# Interface mutations in a minibinder against an Actinomycetes polysaccharide deacetylase family protein

Target sequence: MTGRGPEVVPGGAIDPVTTPVDHAEDSGEVSALTFDDGPSPNTTPALLDFLAEHDVKAVFCVIGRNVTAPGGAAILQRIVAEGHVLGNHSTSFADMGSWPASEVRADLIANLAIIREALGDVNQPVPFWRAPNGSWGATQRVAVELGMQPLAVVNTIDDWATQDVATLTSNLRAAMRPGEVVLLHDGGGDRAGTLAAVETVVMERLADGWGFAFPKGAGHRHP

Starting binder sequence: MYSEKERKRLKRVIKILALYLGLKLSDEDIEEIVDEFEEKYPDPEEVEKKMAKYYVKLARMFLKR

The two are predicted to dock like this:
């Protein structure tokens, strides 16, 4: 048996496992920045401008309804064109923690199709999965069957609860530990505070010689 | 009635799902699937507003086949 699930074009994660990944593929003074709930016209373009200016790459776990909303496909196209990696964050941000596996599978496959249709690439890698609200349930196993690596949800800066810049900046400094995945948001509401904190702390880390990498399991593509 | 633009998008999603499931669909098969979907979900404004929700419904149809 290959370990593959149904005949869906897999997400492309390398050796995915149900245990959520919490570390970058590199060790030492590196961080893996991961952004949930986008694309968001009010935040994601400005975030992309900052990341491109400083040659920083990140993961964007996108919600299907935001991809299909006006402007969403264009932002998604930018994310990929500028070298970032995609994650699946469900079609609608429904809490799937108690859903039967068949319903989880329908949602995850639909979101893969939404993403790939928007990009015009049926083989676009989507190597990561993050469950809305961190409510894993059957989604961990279904995501792995579909070739997606679950991303850990523990190392958050609480930008879903506040947009106070001083608080978020302090929390991000604490969260950006060597080799760890950091959970941030570029959608799901006002994220101006998140963007300001990212701009401050990323510059501090770059000045300190830090790098930025993808979480373990990111897909590999032929040139 | 679905617009020409929405019908074309639905056909692209159907082709992607068919590819994923190893299904060979003729152009006529695809038209029939779109017609069945439109008959079941006839309000194009609601479908356009909640497009992702309705693509989940489409995926369910395919997984049951």
């Amino acid at each position: 048996m290959t370990g593959r699930g149904p005949e869906v074009v897999p997400g492309g994660a390398i050796d995915p496992v149900t245990t959520p990944v919490d570390h970058a593929e590199d060790s030492g003074e590196v961080s893996a920045l991961t952004f949930d709930d986008g694309p968001s016209p009010n935040t994601t373009p400005a975030l992309l401008d900052f990341l491109a200016e400083h040659d920083v790459k990140a993961v964007f776990c996108v919600i299907g309804r935001n991809v299909t909303a006006p402007g969403g496909a264009a932002i998604l196209q930018r994310i990929v064109a500028e070298g970032h990696v995609l994650g699946n964050h469900s079609t609608s941000f429904a809490d799937m923690g108690s859903w039967p596996a068949s319903e989880v599978r329908a949602d995850l496959i639909a979101n893969l199709a939404i993403i790939r249709e928007a990009l015009g690439d049926v083989n676009q890698p989507v190597p990561f999965w993050r469950a809305p609200n961190g409510s894993w349930g059957a989604t961990q196993r279904v995501a792995v069957e579909l070739g997606m690596q679950p991303l850990a949800v523990v190392n958050t800066i609480d930008d879903w609860a506040t947009q106070d810049v001083a608080t978020l900046t302090s929390n991000l400094r604490a969260a950006m530990r060597p080799g760890e995945v950091v959970l941030l948001h570029d959608g799901g509401g006002d994220r101006a505070g998140t963007l300001a904190a990212v701009e401050t702390v990323v510059m501090e880390r770059l000045a300190d010689g830090w790098g930025f990498a993808f979480p373990k399991g990111a897909g590999h593509r032929h040139p | 009635m679905y617009s020409e633009k929405e019908r074309k998008r639905l056909k692209r999603v159907i082709k992607i799902l068919a590819l994923y499931l190893g299904l060979k669909l003729s152009d006529e098969d695809i038209e029939e699937i779109v017609d069945e979907f439109e008959e079941k979900y006839p309000d194009p404004e609601e479908v356009e507003k909640k497009m992702a929700k309705y693509y989940v419904k489409l995926a369910r149809m395919f997984l049951k086949r």

The target is a polysaccharide deacetylase family protein from Actinomycetes, possibly a single domain of it. The site centres on a target helix whose nonpolar face (A106, I109, A110, A113, I114) lies between the charged residues E103, R116 and E117. The 65-residue binder meets it with helices 1 and 4.

All structures and outcomes here are computational predictions, judged at the interface, and none is measured. Each trial mutates the reference, the best design so far, which is initially the starting binder.

## 1. I16R

Binder I16, in helix 1, rests against target A113, E117 and V122. Arginine here is predicted to be deleterious, and the reference stays. The variant cannot be placed reliably on the target, so its contacts are unknown. A charged group probably fits poorly beside alanine and valine.

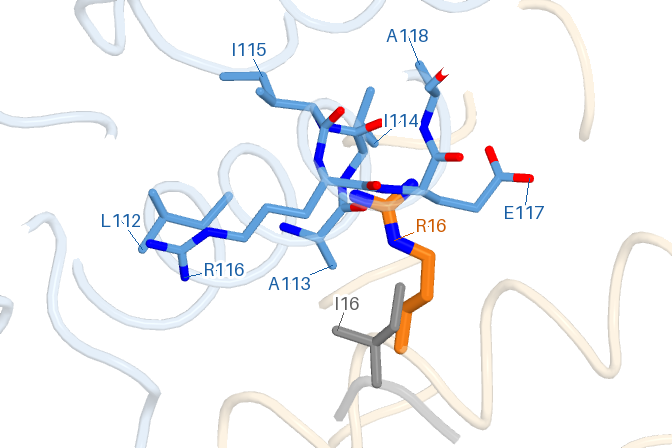
I16R laid onto the reference pose near target A113 and E117, with the old side chain gray, the new one orange and target residues blue. These views use one predicted model apiece and draw its polar contacts as dashes; the text follows the consensus of the predictions, so the two can differ.

## 2. R12L

One turn earlier, binder R12 lies against target E117 and forms a salt bridge with it. The mutation is predicted to be strongly deleterious and is dropped. No dependable pose emerges. Leucine cannot pair with a carboxylate, so the missing charge is a plausible cause.

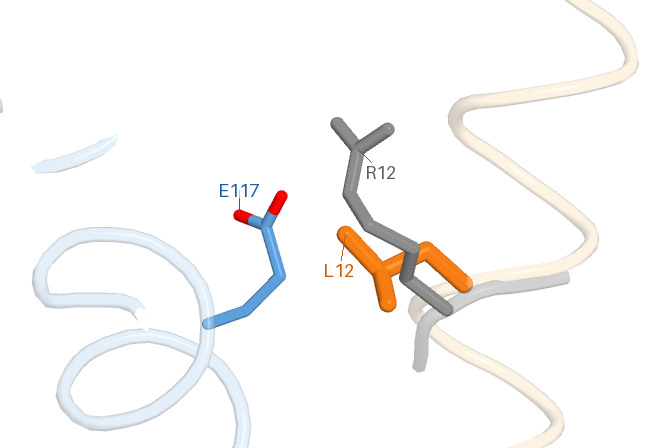
R12L superimposed on the reference pose beside target E117.

## 3. R60L

Binder R60, in helix 4, makes a salt bridge with target E103. The predicted effect of leucine is strongly deleterious, so R60 remains. The binding mode becomes uncertain, perhaps because this acidic end of the site loses a complementary charge.

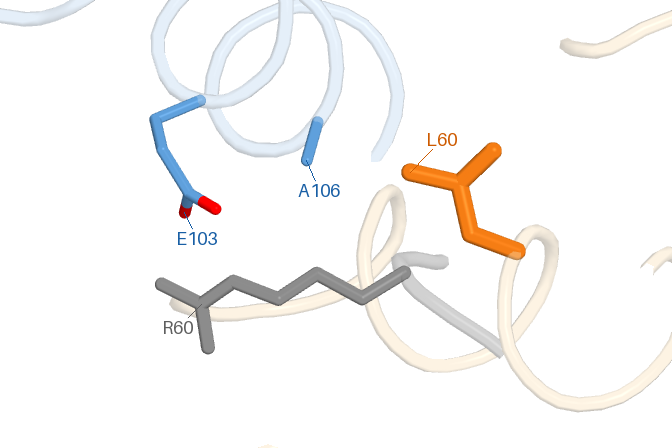
R60L laid onto the reference pose, with target E103 and A106.

## 4. I16G+M51Y

Binder I16 touches target A113, E117 and V122, while binder M51, in helix 4, touches target T68. Together the mutations are predicted to be strongly deleterious, and neither is kept. The model gives no trustworthy placement. Glycine removes a side chain and tends to destabilize helices, and tyrosine may crowd T68, but their effects cannot be separated.

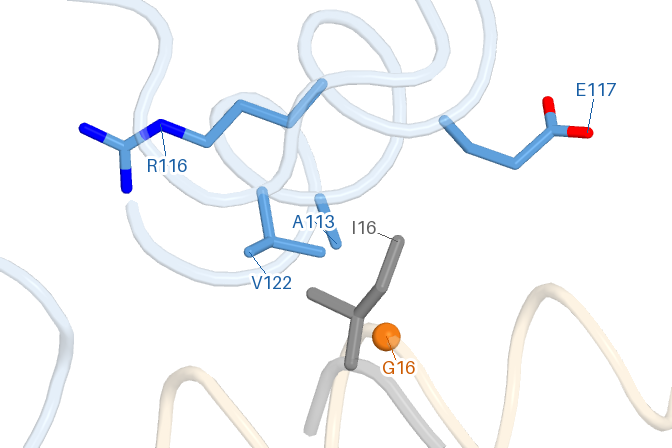
I16G overlaid on the reference pose among target A113, R116, E117 and V122.

## 5. I16M

Binder I16, facing target A113, E117 and V122, becomes a longer, unbranched nonpolar residue. This is predicted to be strongly beneficial, and the variant becomes the reference.

M16 keeps the same partners. Elsewhere, binder L21 and A59 gain contact with target I109, while binder R12 and V13 lose packing against target E117, and binder L19 leaves target V122. Flexible methionine may let the binder settle toward I109.

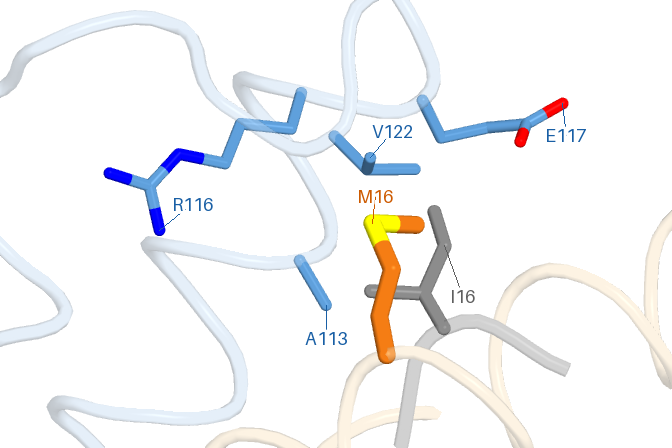
I16M with target A113, R116, E117 and V122.

## 6. L19K

In the reference, binder L19 of helix 1 only grazes target V8. Lysine is predicted to be deleterious, and the reference is unchanged. K19 forms a hydrogen bond with target N123. In this setting the bond may be worth little, since water competes for exposed polar groups.

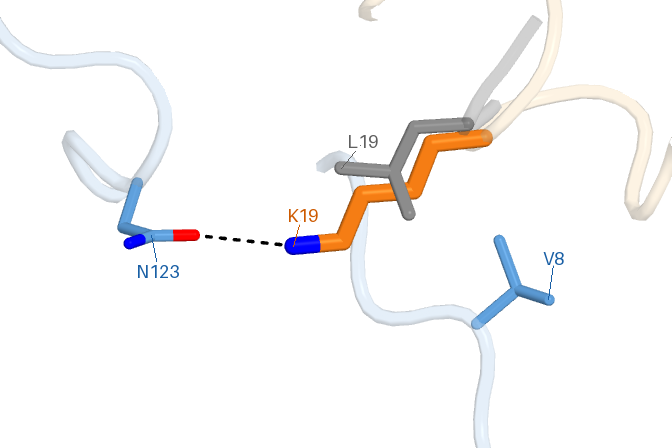
L19K near target V8 and N123.

## 7. Y20I

Binder Y20, in helix 1, contacts target P10, L112, A113 and R116, and hydrogen-bonds to R116. The change is predicted to be beneficial and joins M16 in the reference.

I20 still touches L112, A113 and R116, and its backbone hydrogen-bonds to that of target V9. Binder L17 and Y55 gain contact with target A113, and binder L19 with target V122. The smaller side chain probably allows a closer approach, outweighing the lost bond to R116.

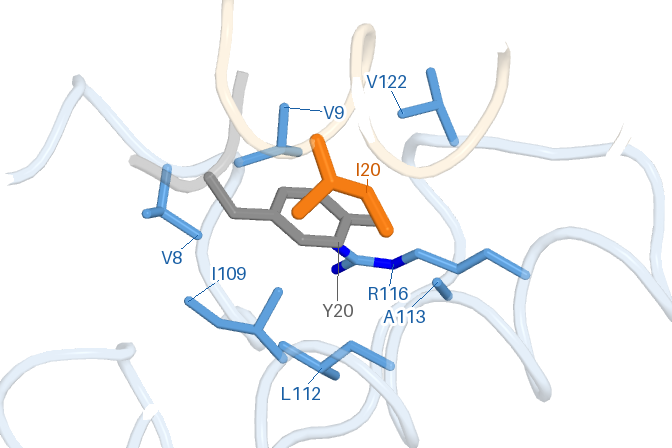
Y20I among target V9, L112, A113 and R116.

## 8. Y55F

Binder Y55, in helix 4, leans on target A113 and I114. Removing its hydroxyl is predicted to be strongly deleterious, so tyrosine stays. The variant has no reliable pose. The contacts do not explain this, as Y55 shows no hydrogen bond to the target.

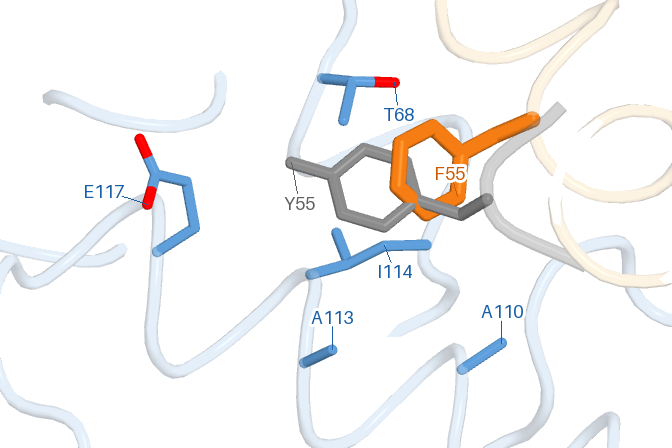
Y55F with target T68, A113, I114 and E117.

## 9. R12N+A59L

Binder R12 lies against target E117 in a salt bridge, and binder A59, in helix 4, just brushes target A106 and A110. The pair is predicted to be strongly deleterious and is discarded.

N12 scarcely reaches E117. L59 contacts target A106 and I109, but binder L63 loses both. The missing salt bridge, as in trial 2, or displacement of L63 by a bulkier neighbour could each be responsible.

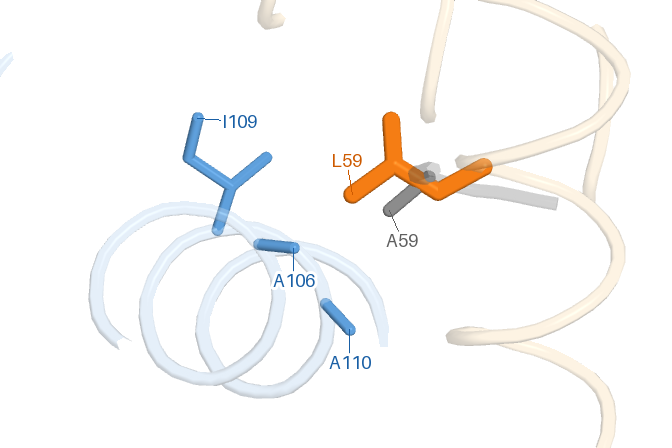
A59L beside target A106, I109 and A110.

## 10. I20V+Y55R

Binder I20 touches target L112, A113 and R116 and shares a backbone hydrogen bond with target V9. Binder Y55 touches target A113 and I114. A strongly deleterious effect is predicted, and the reference holds. The variant's position is unresolved. Valine may underfill its space, or arginine may bring charge onto a nonpolar patch.

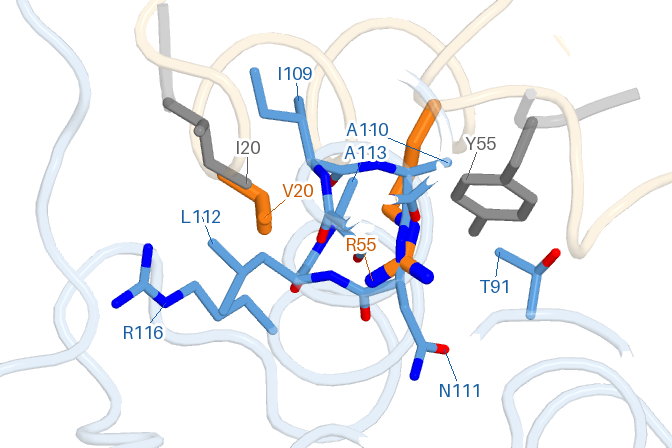
I20V+Y55R laid onto the reference pose, with target I109, A110, L112, A113 and R116.

## 11. M16I+L19K

Binder M16 contacts target A113, R116, E117 and V122, and binder L19 also touches V122. The combination is predicted to be beneficial, and both mutations enter the reference alongside I20.

I16 retains methionine's partners. K19 lies against target E7 and V122 and makes a backbone hydrogen bond with target V9. Binder V13 regains target E117, while binder Y55 loses target A113. Both incoming residues were disfavoured in trials 5 and 6, when position 20 held tyrosine. I20 may change what fits nearby, or the two mutations may depend on each other.

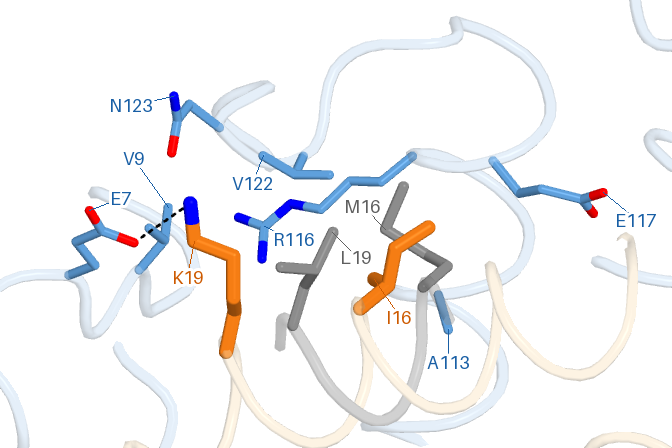
M16I+L19K with target E7, V9, A113, E117 and V122.

## 12. L21I

Binder L21, at the end of helix 1, sits against target I109. The swap is predicted to be neutral, so leucine is retained. I21 makes the same contact, suggesting that either nonpolar shape serves.

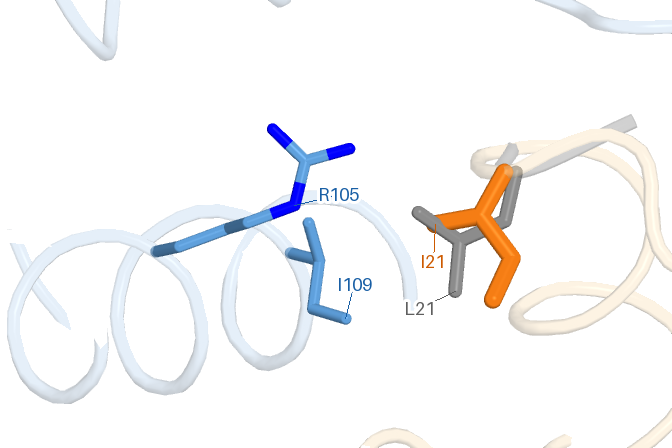
L21I near target R105 and I109.

## 13. A52Q

Binder A52, in helix 4, touches target R65. Glutamine is predicted to be neutral and is not carried forward. Q52 keeps that contact and also reaches target T91. The extra contact may only offset the cost of ordering a longer polar side chain.

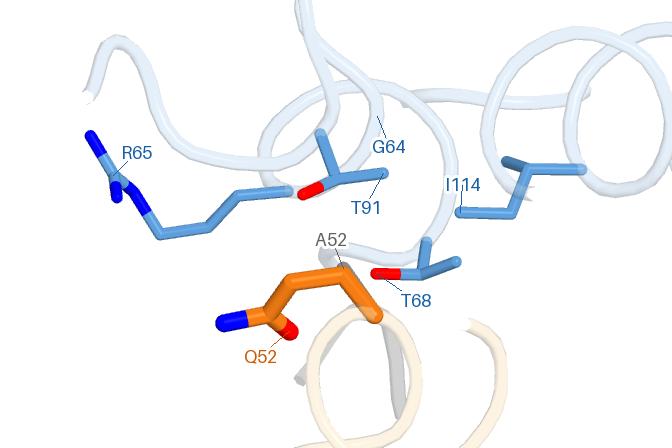
A52Q among target R65, T68 and T91.

## 14. A52T+A59E

Binder A52 adjoins target R65, and binder A59 now nestles against target A106 and I109. This pair is predicted to be strongly deleterious, leaving the reference as it is. No credible pose results. Glutamate may bury a charge against nonpolar residues, and β-branched threonine may weaken helix 4, though neither is tested alone.

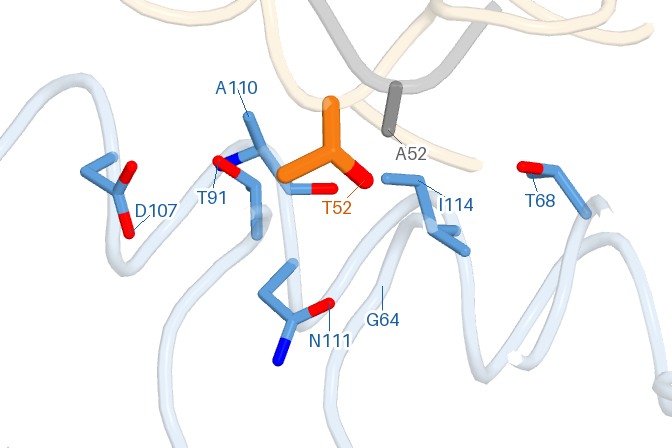
A52T overlaid on the reference pose near target G64, T68 and T91.

## 15. E6L+Y55M

Binder E6, in helix 1, has no persistent target contact, while binder Y55 rests on target I114. The two mutations are predicted to be beneficial, and the variant becomes the reference.

L6 likewise finds no steady partner, and M55 keeps the contact with I114. Methionine may mould to this surface better than a rigid ring, while leucine may stabilize helix 1, so neither can take sole credit. Tyrosine at 55 is evidently dispensable in this background.

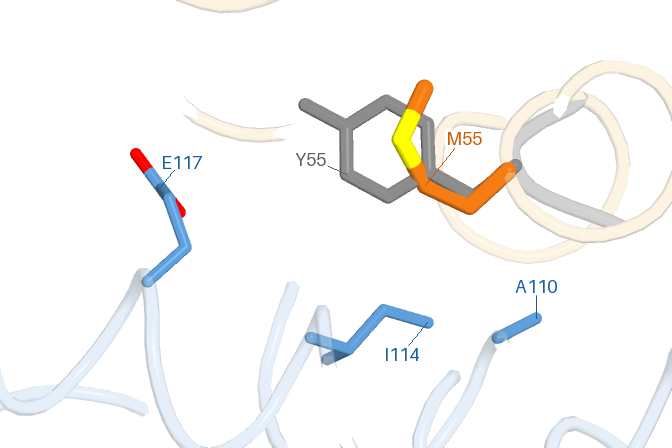
Y55M beside target A110, I114 and E117.

## The best design

The variant from trial 15 ranks highest, with a predicted interface far better than that of the start. It carries E6L+L19K+Y20I+Y55M, and its pose is modelled with confidence.

Final binder sequence: MYSEKLRKRLKRVIKILAKILGLKLSDEDIEEIVDEFEEKYPDPEEVEKKMAKYMVKLARMFLKR

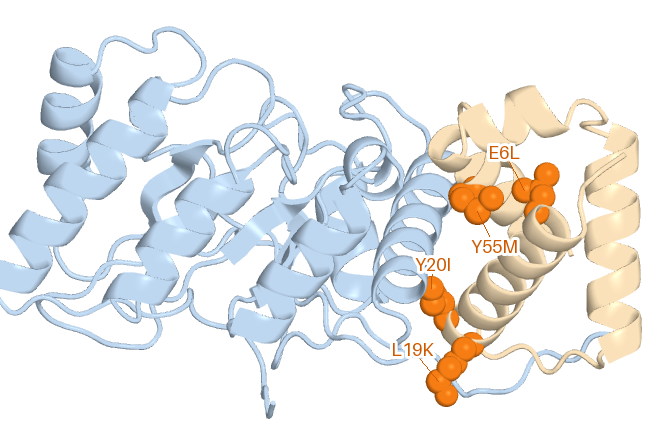
The final complex, with the target pale blue, the binder pale orange and side chains that differ from the start as orange spheres.

## What this target wants

The predictions favour nonpolar side chains covering the target helix from A106 to I114. Binder I16, L17, I20 and L21 supply them from helix 1, and M55, V56, A59 and L63 from helix 4. Position 16 takes isoleucine or methionine depending on its neighbours, 20 prefers isoleucine to tyrosine, and 21 accepts leucine or isoleucine. Position 52 tolerates alanine or glutamine.

Around this core, the predictions favour positive charge facing target E117, which forms salt bridges with binder R9 and R12. Binder R60 is also preferred to leucine in the starting design, although its salt bridge is absent from the final model. Backbone hydrogen bonds from binder K19 to target V9 and from binder G22 to target G5 engage the target's N-terminal loop.

The changes to avoid in the binder are leucine in place of R12 or R60, arginine at 16 and phenylalanine at 55. Glycine at 16, arginine at 55 and bulk or charge at 59 also look unfavourable, though that evidence comes only from paired mutations.